# Fitting an antibody to ribosome-binding factor A

A protein surface that mixes oily, polar and charged groups poses a chemical problem: a binder must cover the oily ones while repaying the others for the water they lose. Here the surface belongs to ribosome-binding factor A from Buchnera aphidicola, and the binder is an antibody Fv.

Target sequence: MLKNFNRAERLGHCFQKELSYILYHNIHDPRLFHKGTITNVSVSRDFKYGKVFIILWSLQNKKKISQYLKILQNASGFISFLLGKRISLRILPKLFFFHDSSFLEGEKISLILKKK

Starting design: VH: DVQLQESGPSLVKPSQTLSLTCSVTGDVLRIDVLSWIRKFPGNRLEYMGYVDINGITGYNPSLKSRISITRDTSKNQYYLDLNSVTTEDTATYYCANARGIYWGQGTLVTVSA VL: DIVLTQSPATLSVTPGNSVSLSCRASQSVDDDLHWYQQKSHESPRLLIKYASYLESGIPSRFRGRGRGTRFRLSINSVETEDFGMYFCQQDEKMPITFGGGTKLEIK

Every structure and every effect on binding described here is computed, with no experiment behind it. Residues are numbered sequentially along each chain, not by an antibody convention. Each mutant is made from and compared with the reference, the best design so far.

## Heavy-chain CDR2 and the surrounding loops

Problem: The starting design has no reliably placed complex, so its contacts are unknown. How do heavy-chain Asn54 to Tyr and Ile56 to Met, both in CDR2, affect the bound state?

Solution: It is predicted to be destabilised. The mutant cannot be placed either, so no contact explains the result.

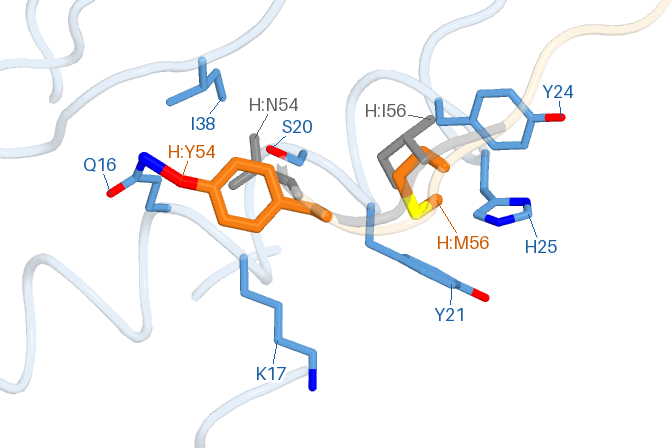
Heavy-chain Asn54 to Tyr and Ile56 to Met, with old side chains gray, new ones orange and target residues, including Gln16, Ser20 and Tyr24, blue. Dashes in these pictures mark polar contacts in a single prediction; a bond that most other predictions lack is treated as absent in the text.

Problem: Which way does binding move with heavy-chain Gly58 to Glu in CDR2 and light-chain Asp30 to Trp in CDR1?

Solution: Downward: predicted binding deteriorates. The complex remains too uncertain to suggest why.

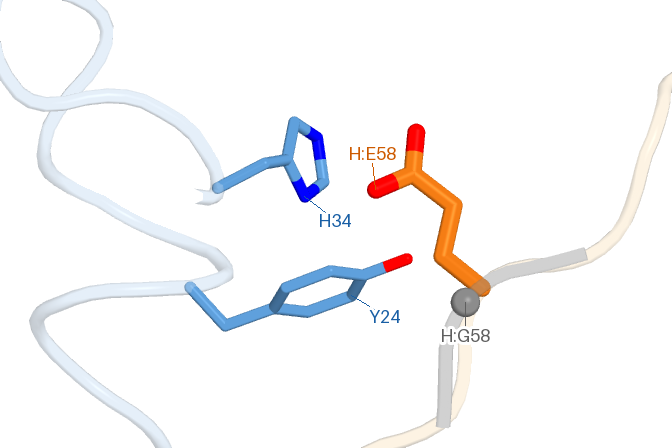
Heavy-chain Gly58 to Glu, with target Tyr24 and His34.

Problem: Are the CDR1 substitutions heavy-chain Arg30 to Leu and light-chain Asp32 to Arg harmful or helpful?

Solution: Harmful together, the prediction suggests, again without a dependable structure to interpret. The starting design remains the reference.

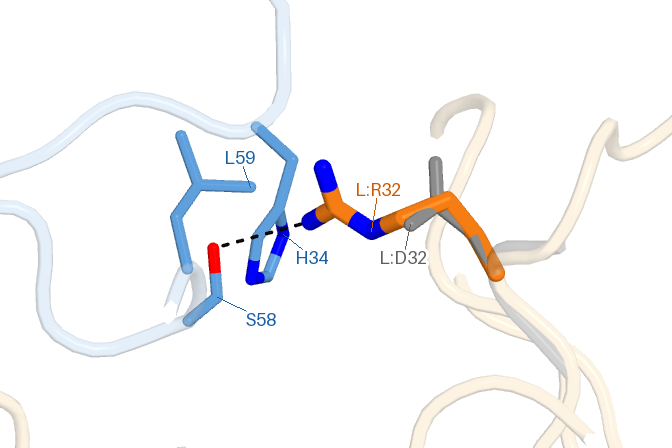
Light-chain Asp32 to Arg, with the old binder overlaid on the new pose, and target His34, Ser58 and Leu59.

Problem: What do heavy-chain Gly58 to Phe and, in CDR3, light-chain Ile96 to Trp do to the bound state?

Solution: It is predicted to be greatly stabilised, and this mutant becomes the reference. In a now well-defined complex, heavy-chain Phe58 rests on target His34 and light-chain Trp96 on target Trp57. Pairing broad rings probably buries useful surface, though neither substitution can be credited alone.

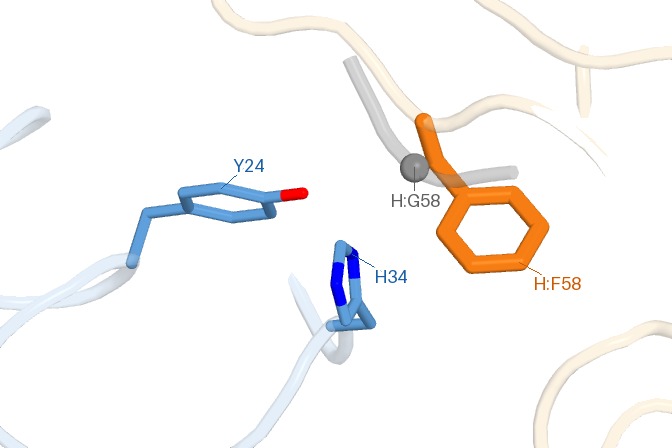
Heavy-chain Gly58 to Phe, with target Tyr24 and His34.

## Around target Trp57, Phe103 and His34

Problem: Heavy-chain Arg30 lies against target Phe103 and Glu107 and hydrogen-bonds to target Ser110 and the Gly106 backbone. Heavy-chain Arg99, in CDR3, covers target Trp57 and Phe103. Which way does binding go with heavy-chain Arg30 to Ser and Arg99 to Asn?

Solution: Downward, as computed. Neither replacement holds a lasting contact, probably because both are too short.

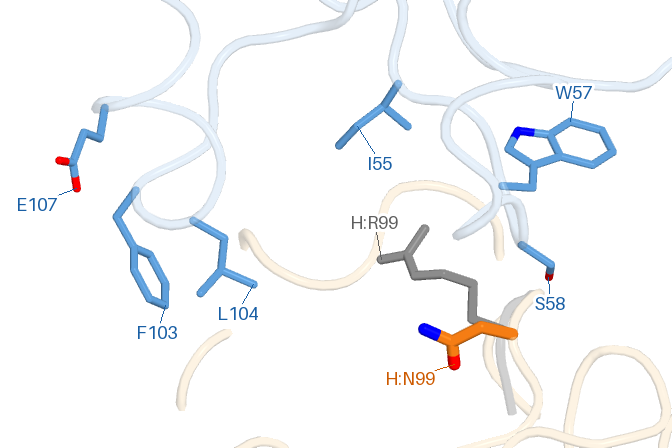
Heavy-chain Arg99 to Asn, with target Trp57, Phe103 and Leu104.

Problem: Heavy-chain Asp32, in CDR1, sits against target Ile55 and Phe103. Does heavy-chain Asp32 to Val harm or help?

Solution: It is predicted to help, and joins the reference. The valine meets target Thr37 and Ile55. Burying a carboxylate beside hydrophobic groups is costly, so a small nonpolar side chain likely suits these strands better.

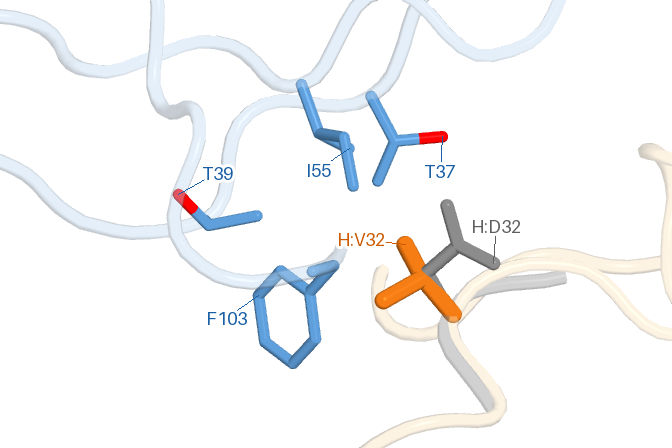
Heavy-chain Asp32 to Val, with target Thr37, Ile55 and Phe103.

Problem: Light-chain Met94, in CDR3, leans on target His34. How does light-chain Met94 to Asn affect the bound state?

Solution: The modelled complex is destabilised. Asparagine only grazes the histidine, suggesting that methionine's nonpolar reach matters. Elsewhere, heavy-chain Val32 loses target Ile55, heavy-chain Arg99 loses target Trp57, and light-chain Glu55 nears the like charge of target Glu107.

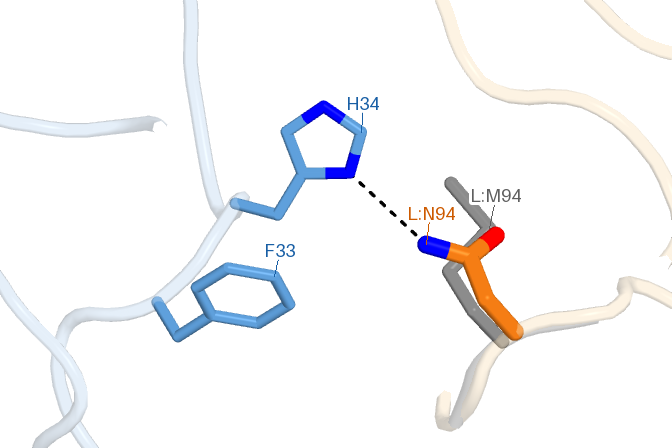
Light-chain Met94 to Asn, with target Phe33 and His34.

Problem: Heavy-chain Arg99 contacts target Trp57, light-chain framework Lys49 brushes target Gln60, and the light-chain Glu92 backbone hydrogen-bonds to target Lys35. Where does binding go with heavy-chain Arg99 to Leu plus light-chain Lys49 to Leu and Glu92 to Gln?

Solution: Downward, by prediction. Light-chain Leu49 makes no steady contact, but heavy-chain Leu99 covers target Trp57 and Leu104, the backbone bond survives, and light-chain Tyr50 gains hydrogen bonds to the target backbone at Ser58 and Gln60. These contacts do not explain the decline; removing three charges may contribute.

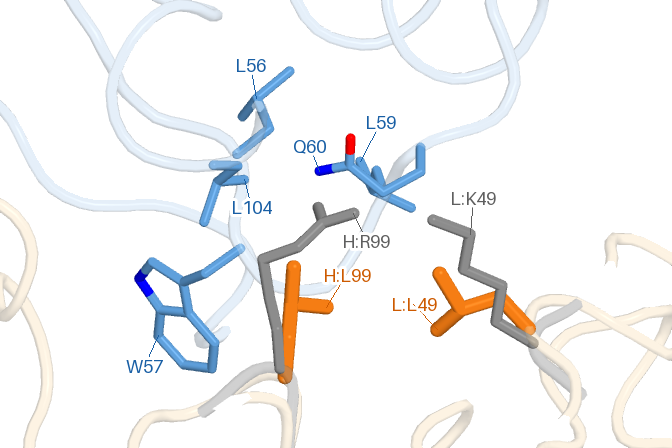
Heavy-chain Arg99 to Leu and light-chain Lys49 to Leu, with target Trp57, Gln60 and Leu104.

## Target Lys64 and the C-terminal helix

Problem: Heavy-chain Ile101, in CDR3, grazes target Gly106, and light-chain Asp32 forms a salt bridge with target Lys64. Are heavy-chain Ile101 to Asp and light-chain Asp32 to Ala harmful or helpful?

Solution: Neither, as computed, so the reference stays. The bridge disappears and heavy-chain Asp101 approaches negatively charged target Glu107. Contacts rearrange elsewhere, and gains such as a hydrogen bond from light-chain Asp91 to target Ser58 may compensate.

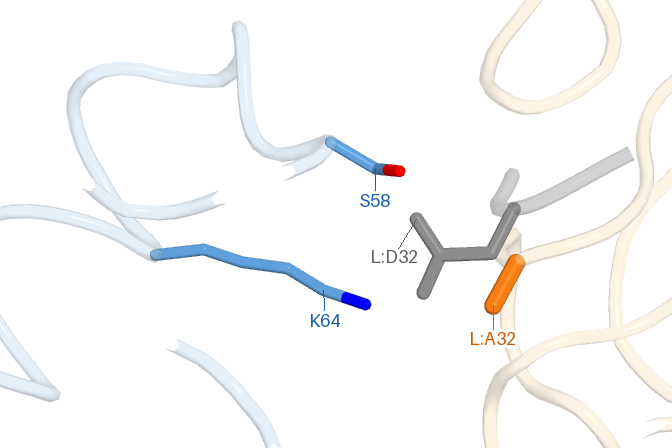
Light-chain Asp32 to Ala, with target Ser58 and Lys64.

Problem: Heavy-chain Asp52, in CDR2, touches and hydrogen-bonds to target Thr37, while light-chain Asp31 and Asp32 both bridge to target Lys64. How does the bound state respond to heavy-chain Asp52 to Gln with light-chain Asp31 to Tyr and Asp32 to Gln?

Solution: It is predicted to be severely destabilised, and the antibody can no longer be placed reliably. Losing several polar anchors at once is a plausible cause, but their shares cannot be separated.

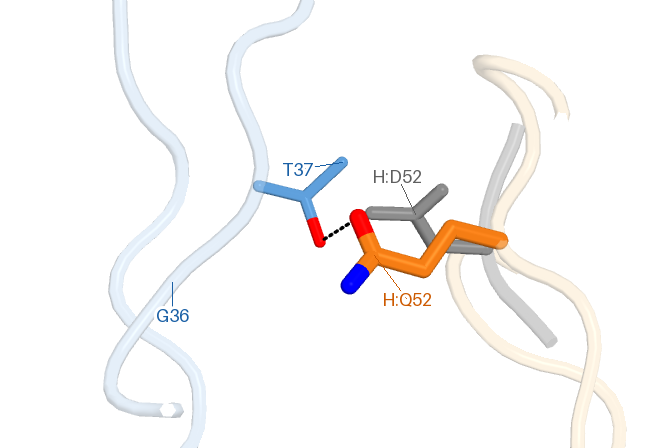
Heavy-chain Asp52 to Gln, with target Gly36 and Thr37.

Problem: Light-chain Ser56, in CDR2, has no persistent target contact. Which way does light-chain Ser56 to Thr move binding?

Solution: No real change is predicted. Threonine reaches target Leu111, apparently burying too little to matter.

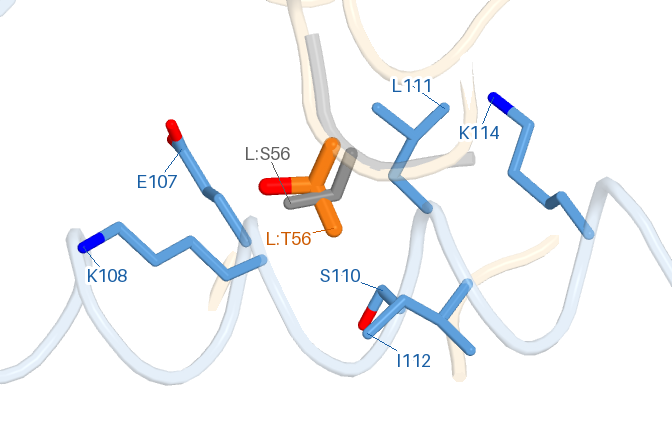
Light-chain Ser56 to Thr, with target Glu107, Leu111 and Lys114.

Problem: Heavy-chain Tyr102, in CDR3, skims target Gly106. Is heavy-chain Tyr102 to Arg harmful or helpful?

Solution: Neither, in the model, although the arginine nears positively charged target Lys114 and heavy-chain Arg99 leaves target Trp57. Water may screen the repulsion at this edge.

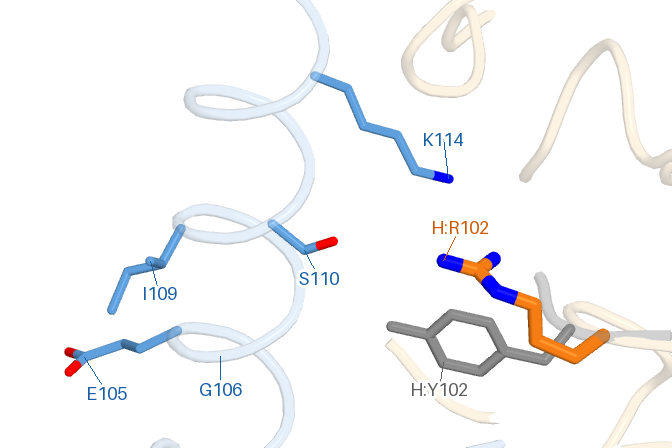
Heavy-chain Tyr102 to Arg, with target Gly106 and Lys114.

Problem: What does light-chain Ser56 to Gly, removing a side chain with no regular target partner, do to the bound state?

Solution: Its predicted stability is essentially unaltered. Glycine has no steady partner either, suggesting an undemanding position. Heavy-chain Arg30 settles onto target Phe103, while light-chain Glu55 approaches target Glu107.

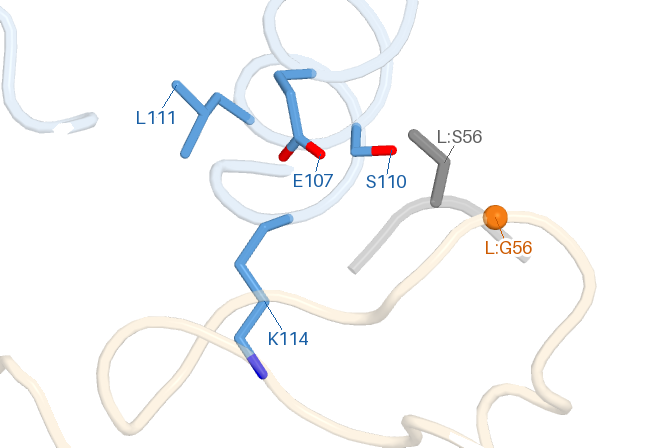
Light-chain Ser56 to Gly, with target Glu107 and Leu111.

## Polar contacts and the rim

Problem: Heavy-chain Arg30 brushes the target helix around Phe103, heavy-chain Ile56 rests on target Ser20 and Tyr24, and heavy-chain Tyr102 skims target Gly106. Where does binding go with heavy-chain Arg30 to Thr, Ile56 to Pro and Tyr102 to Leu?

Solution: Downward, by prediction. Proline keeps both partners, threonine grazes target Phe103 and leucine has no steady contact. The antibody shifts, and light-chain Glu92 loses its backbone bond to target Lys35. Proline's rigidity or the lost arginine could be responsible.

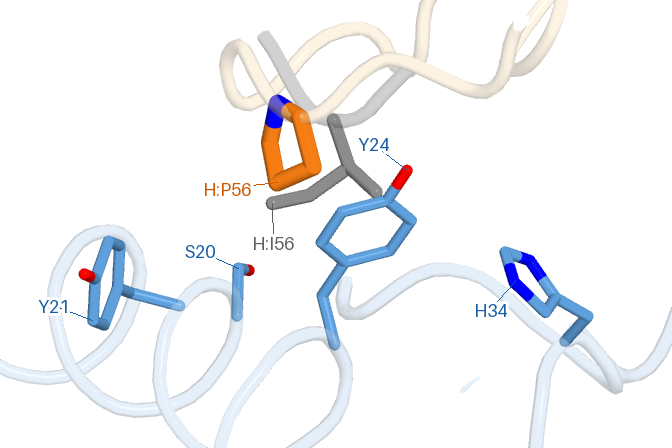
Heavy-chain Ile56 to Pro, with target Ser20 and Tyr24.

Problem: Heavy-chain Leu29 (CDR1) and light-chain Tyr53 (CDR2) lack steady target contacts, and light-chain Asp91 (CDR3) just reaches target Lys35 and Ser58. Do heavy-chain Leu29 to Lys plus light-chain Tyr53 to Thr and Asp91 to Ser harm or help?

Solution: They are predicted to help, and all three enter the reference. Their own contacts are faint: lysine with target Phe103, threonine with target Gln60, serine with target Lys35 and Ser58. The benefit may be indirect, since heavy-chain Arg99 gains packing against target Leu104 and a hydrogen bond to the target Leu56 backbone, while light-chain Glu92 gains a salt bridge to target Lys64.

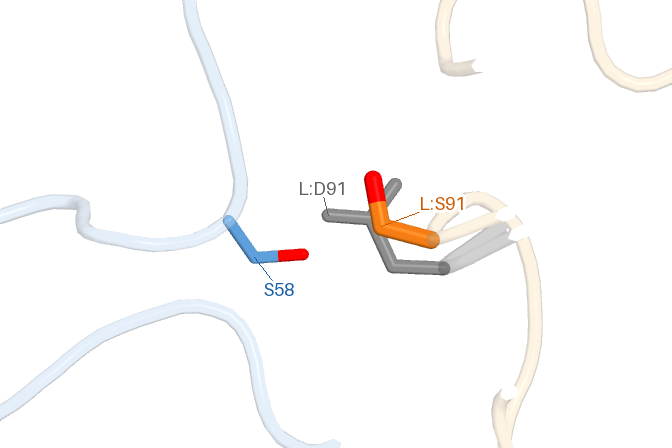
Light-chain Asp91 to Ser, with target Ser58.

Problem: Heavy-chain Asn54 nestles against target Gln16 and Ser20, hydrogen-bonding to both and to the target Ile38 backbone. How does heavy-chain Asn54 to His affect the bound state?

Solution: It is predicted to be destabilised. Histidine keeps the packing and backbone bond but loses the other two hydrogen bonds, probably because its ring cannot match the amide's geometry.

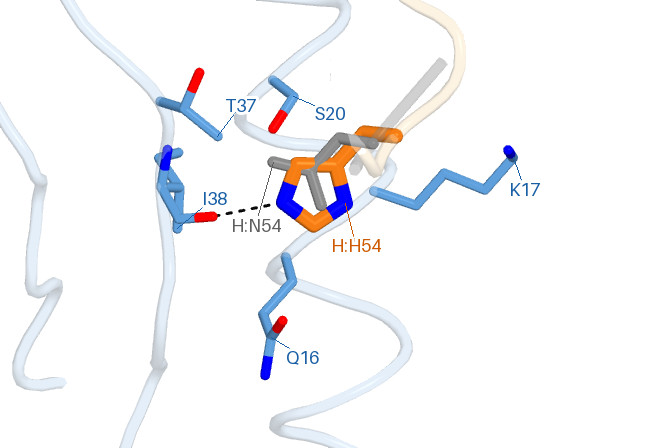
Heavy-chain Asn54 to His, with target Gln16, Ser20 and Ile38.

Problem: Heavy-chain Tyr102 now has no lasting target contact. Which way does heavy-chain Tyr102 to Leu alone move binding?

Solution: Neither way appreciably, as computed. Leucine is equally unengaged, which suggests that the earlier decline involving this substitution comes from its companions.

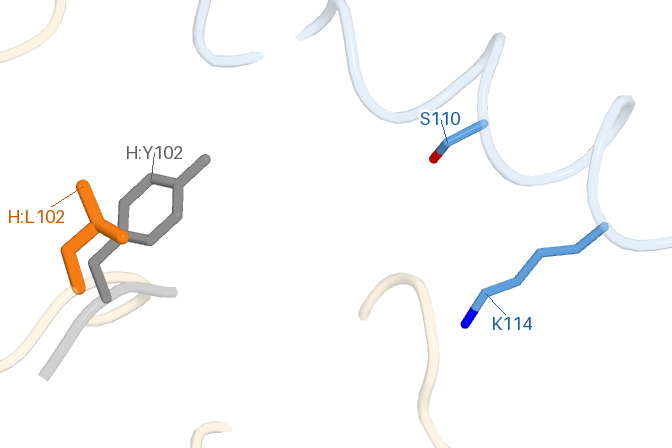
Heavy-chain Tyr102 to Leu, with target Ser110 and Lys114.

Problem: Heavy-chain Ile101 grazes target Glu107, and light-chain Trp96 lies against target Trp57. Are heavy-chain Ile101 to Glu and light-chain Trp96 to Phe harmful or helpful?

Solution: Neither, by prediction, and the reference stands. Glutamate nears the like charge of target Glu107, and phenylalanine only brushes target Trp57. The contacts do not explain why this is tolerated.

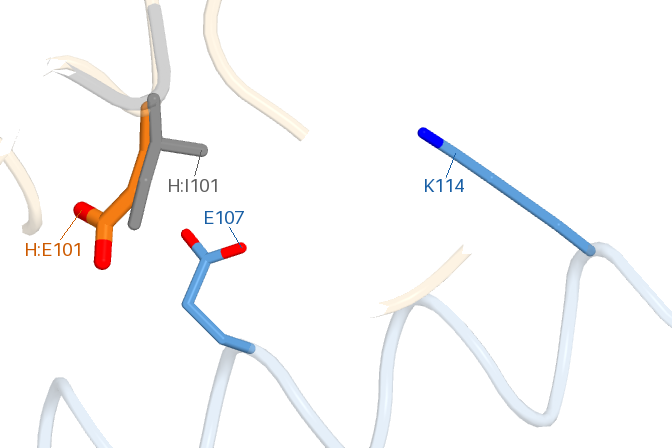
Heavy-chain Ile101 to Glu, with target Glu107 and Lys114.

## The whole interface

The best design, predicted to bind far better than the start, carries heavy-chain Lys29, Val32 and Phe58 with light-chain Thr53, Ser91 and Trp96.

Its sequence: VH: DVQLQESGPSLVKPSQTLSLTCSVTGDVKRIVVLSWIRKFPGNRLEYMGYVDINGITFYNPSLKSRISITRDTSKNQYYLDLNSVTTEDTATYYCANARGIYWGQGTLVTVSA VL: DIVLTQSPATLSVTPGNSVSLSCRASQSVDDDLHWYQQKSHESPRLLIKYASTLESGIPSRFRGRGRGTRFRLSINSVETEDFGMYFCQQSEKMPWTFGGGTKLEIK

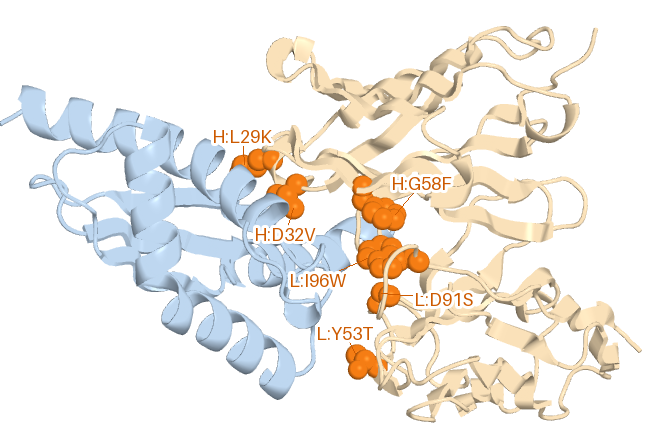
The final complex, with the target pale blue, the binder pale orange and side chains that differ from the start as orange spheres.

The predictions favor aromatic and nonpolar cover for target His34 and Trp57, supplied by heavy-chain Tyr50 and Phe58 and light-chain Met94 and Trp96, though phenylalanine may serve at the last position. They favor a small hydrophobic residue at heavy-chain 32, against target Thr37 and Ile55, and probably arginine's reach at heavy-chain 99. The favored polar anchors are heavy-chain Asn54 for target Gln16 and Ser20, heavy-chain Asp52 for target Thr37, and light-chain carboxylates, here at 30, 32 and 92, around target Lys64.

They disfavor a carboxylate at heavy-chain 32, rings at heavy-chain 54, a short polar residue at light-chain 94 and the removal of several acidic anchors together. Light-chain 56 and heavy-chain 102 appear to tolerate varied side chains, with little predicted gain.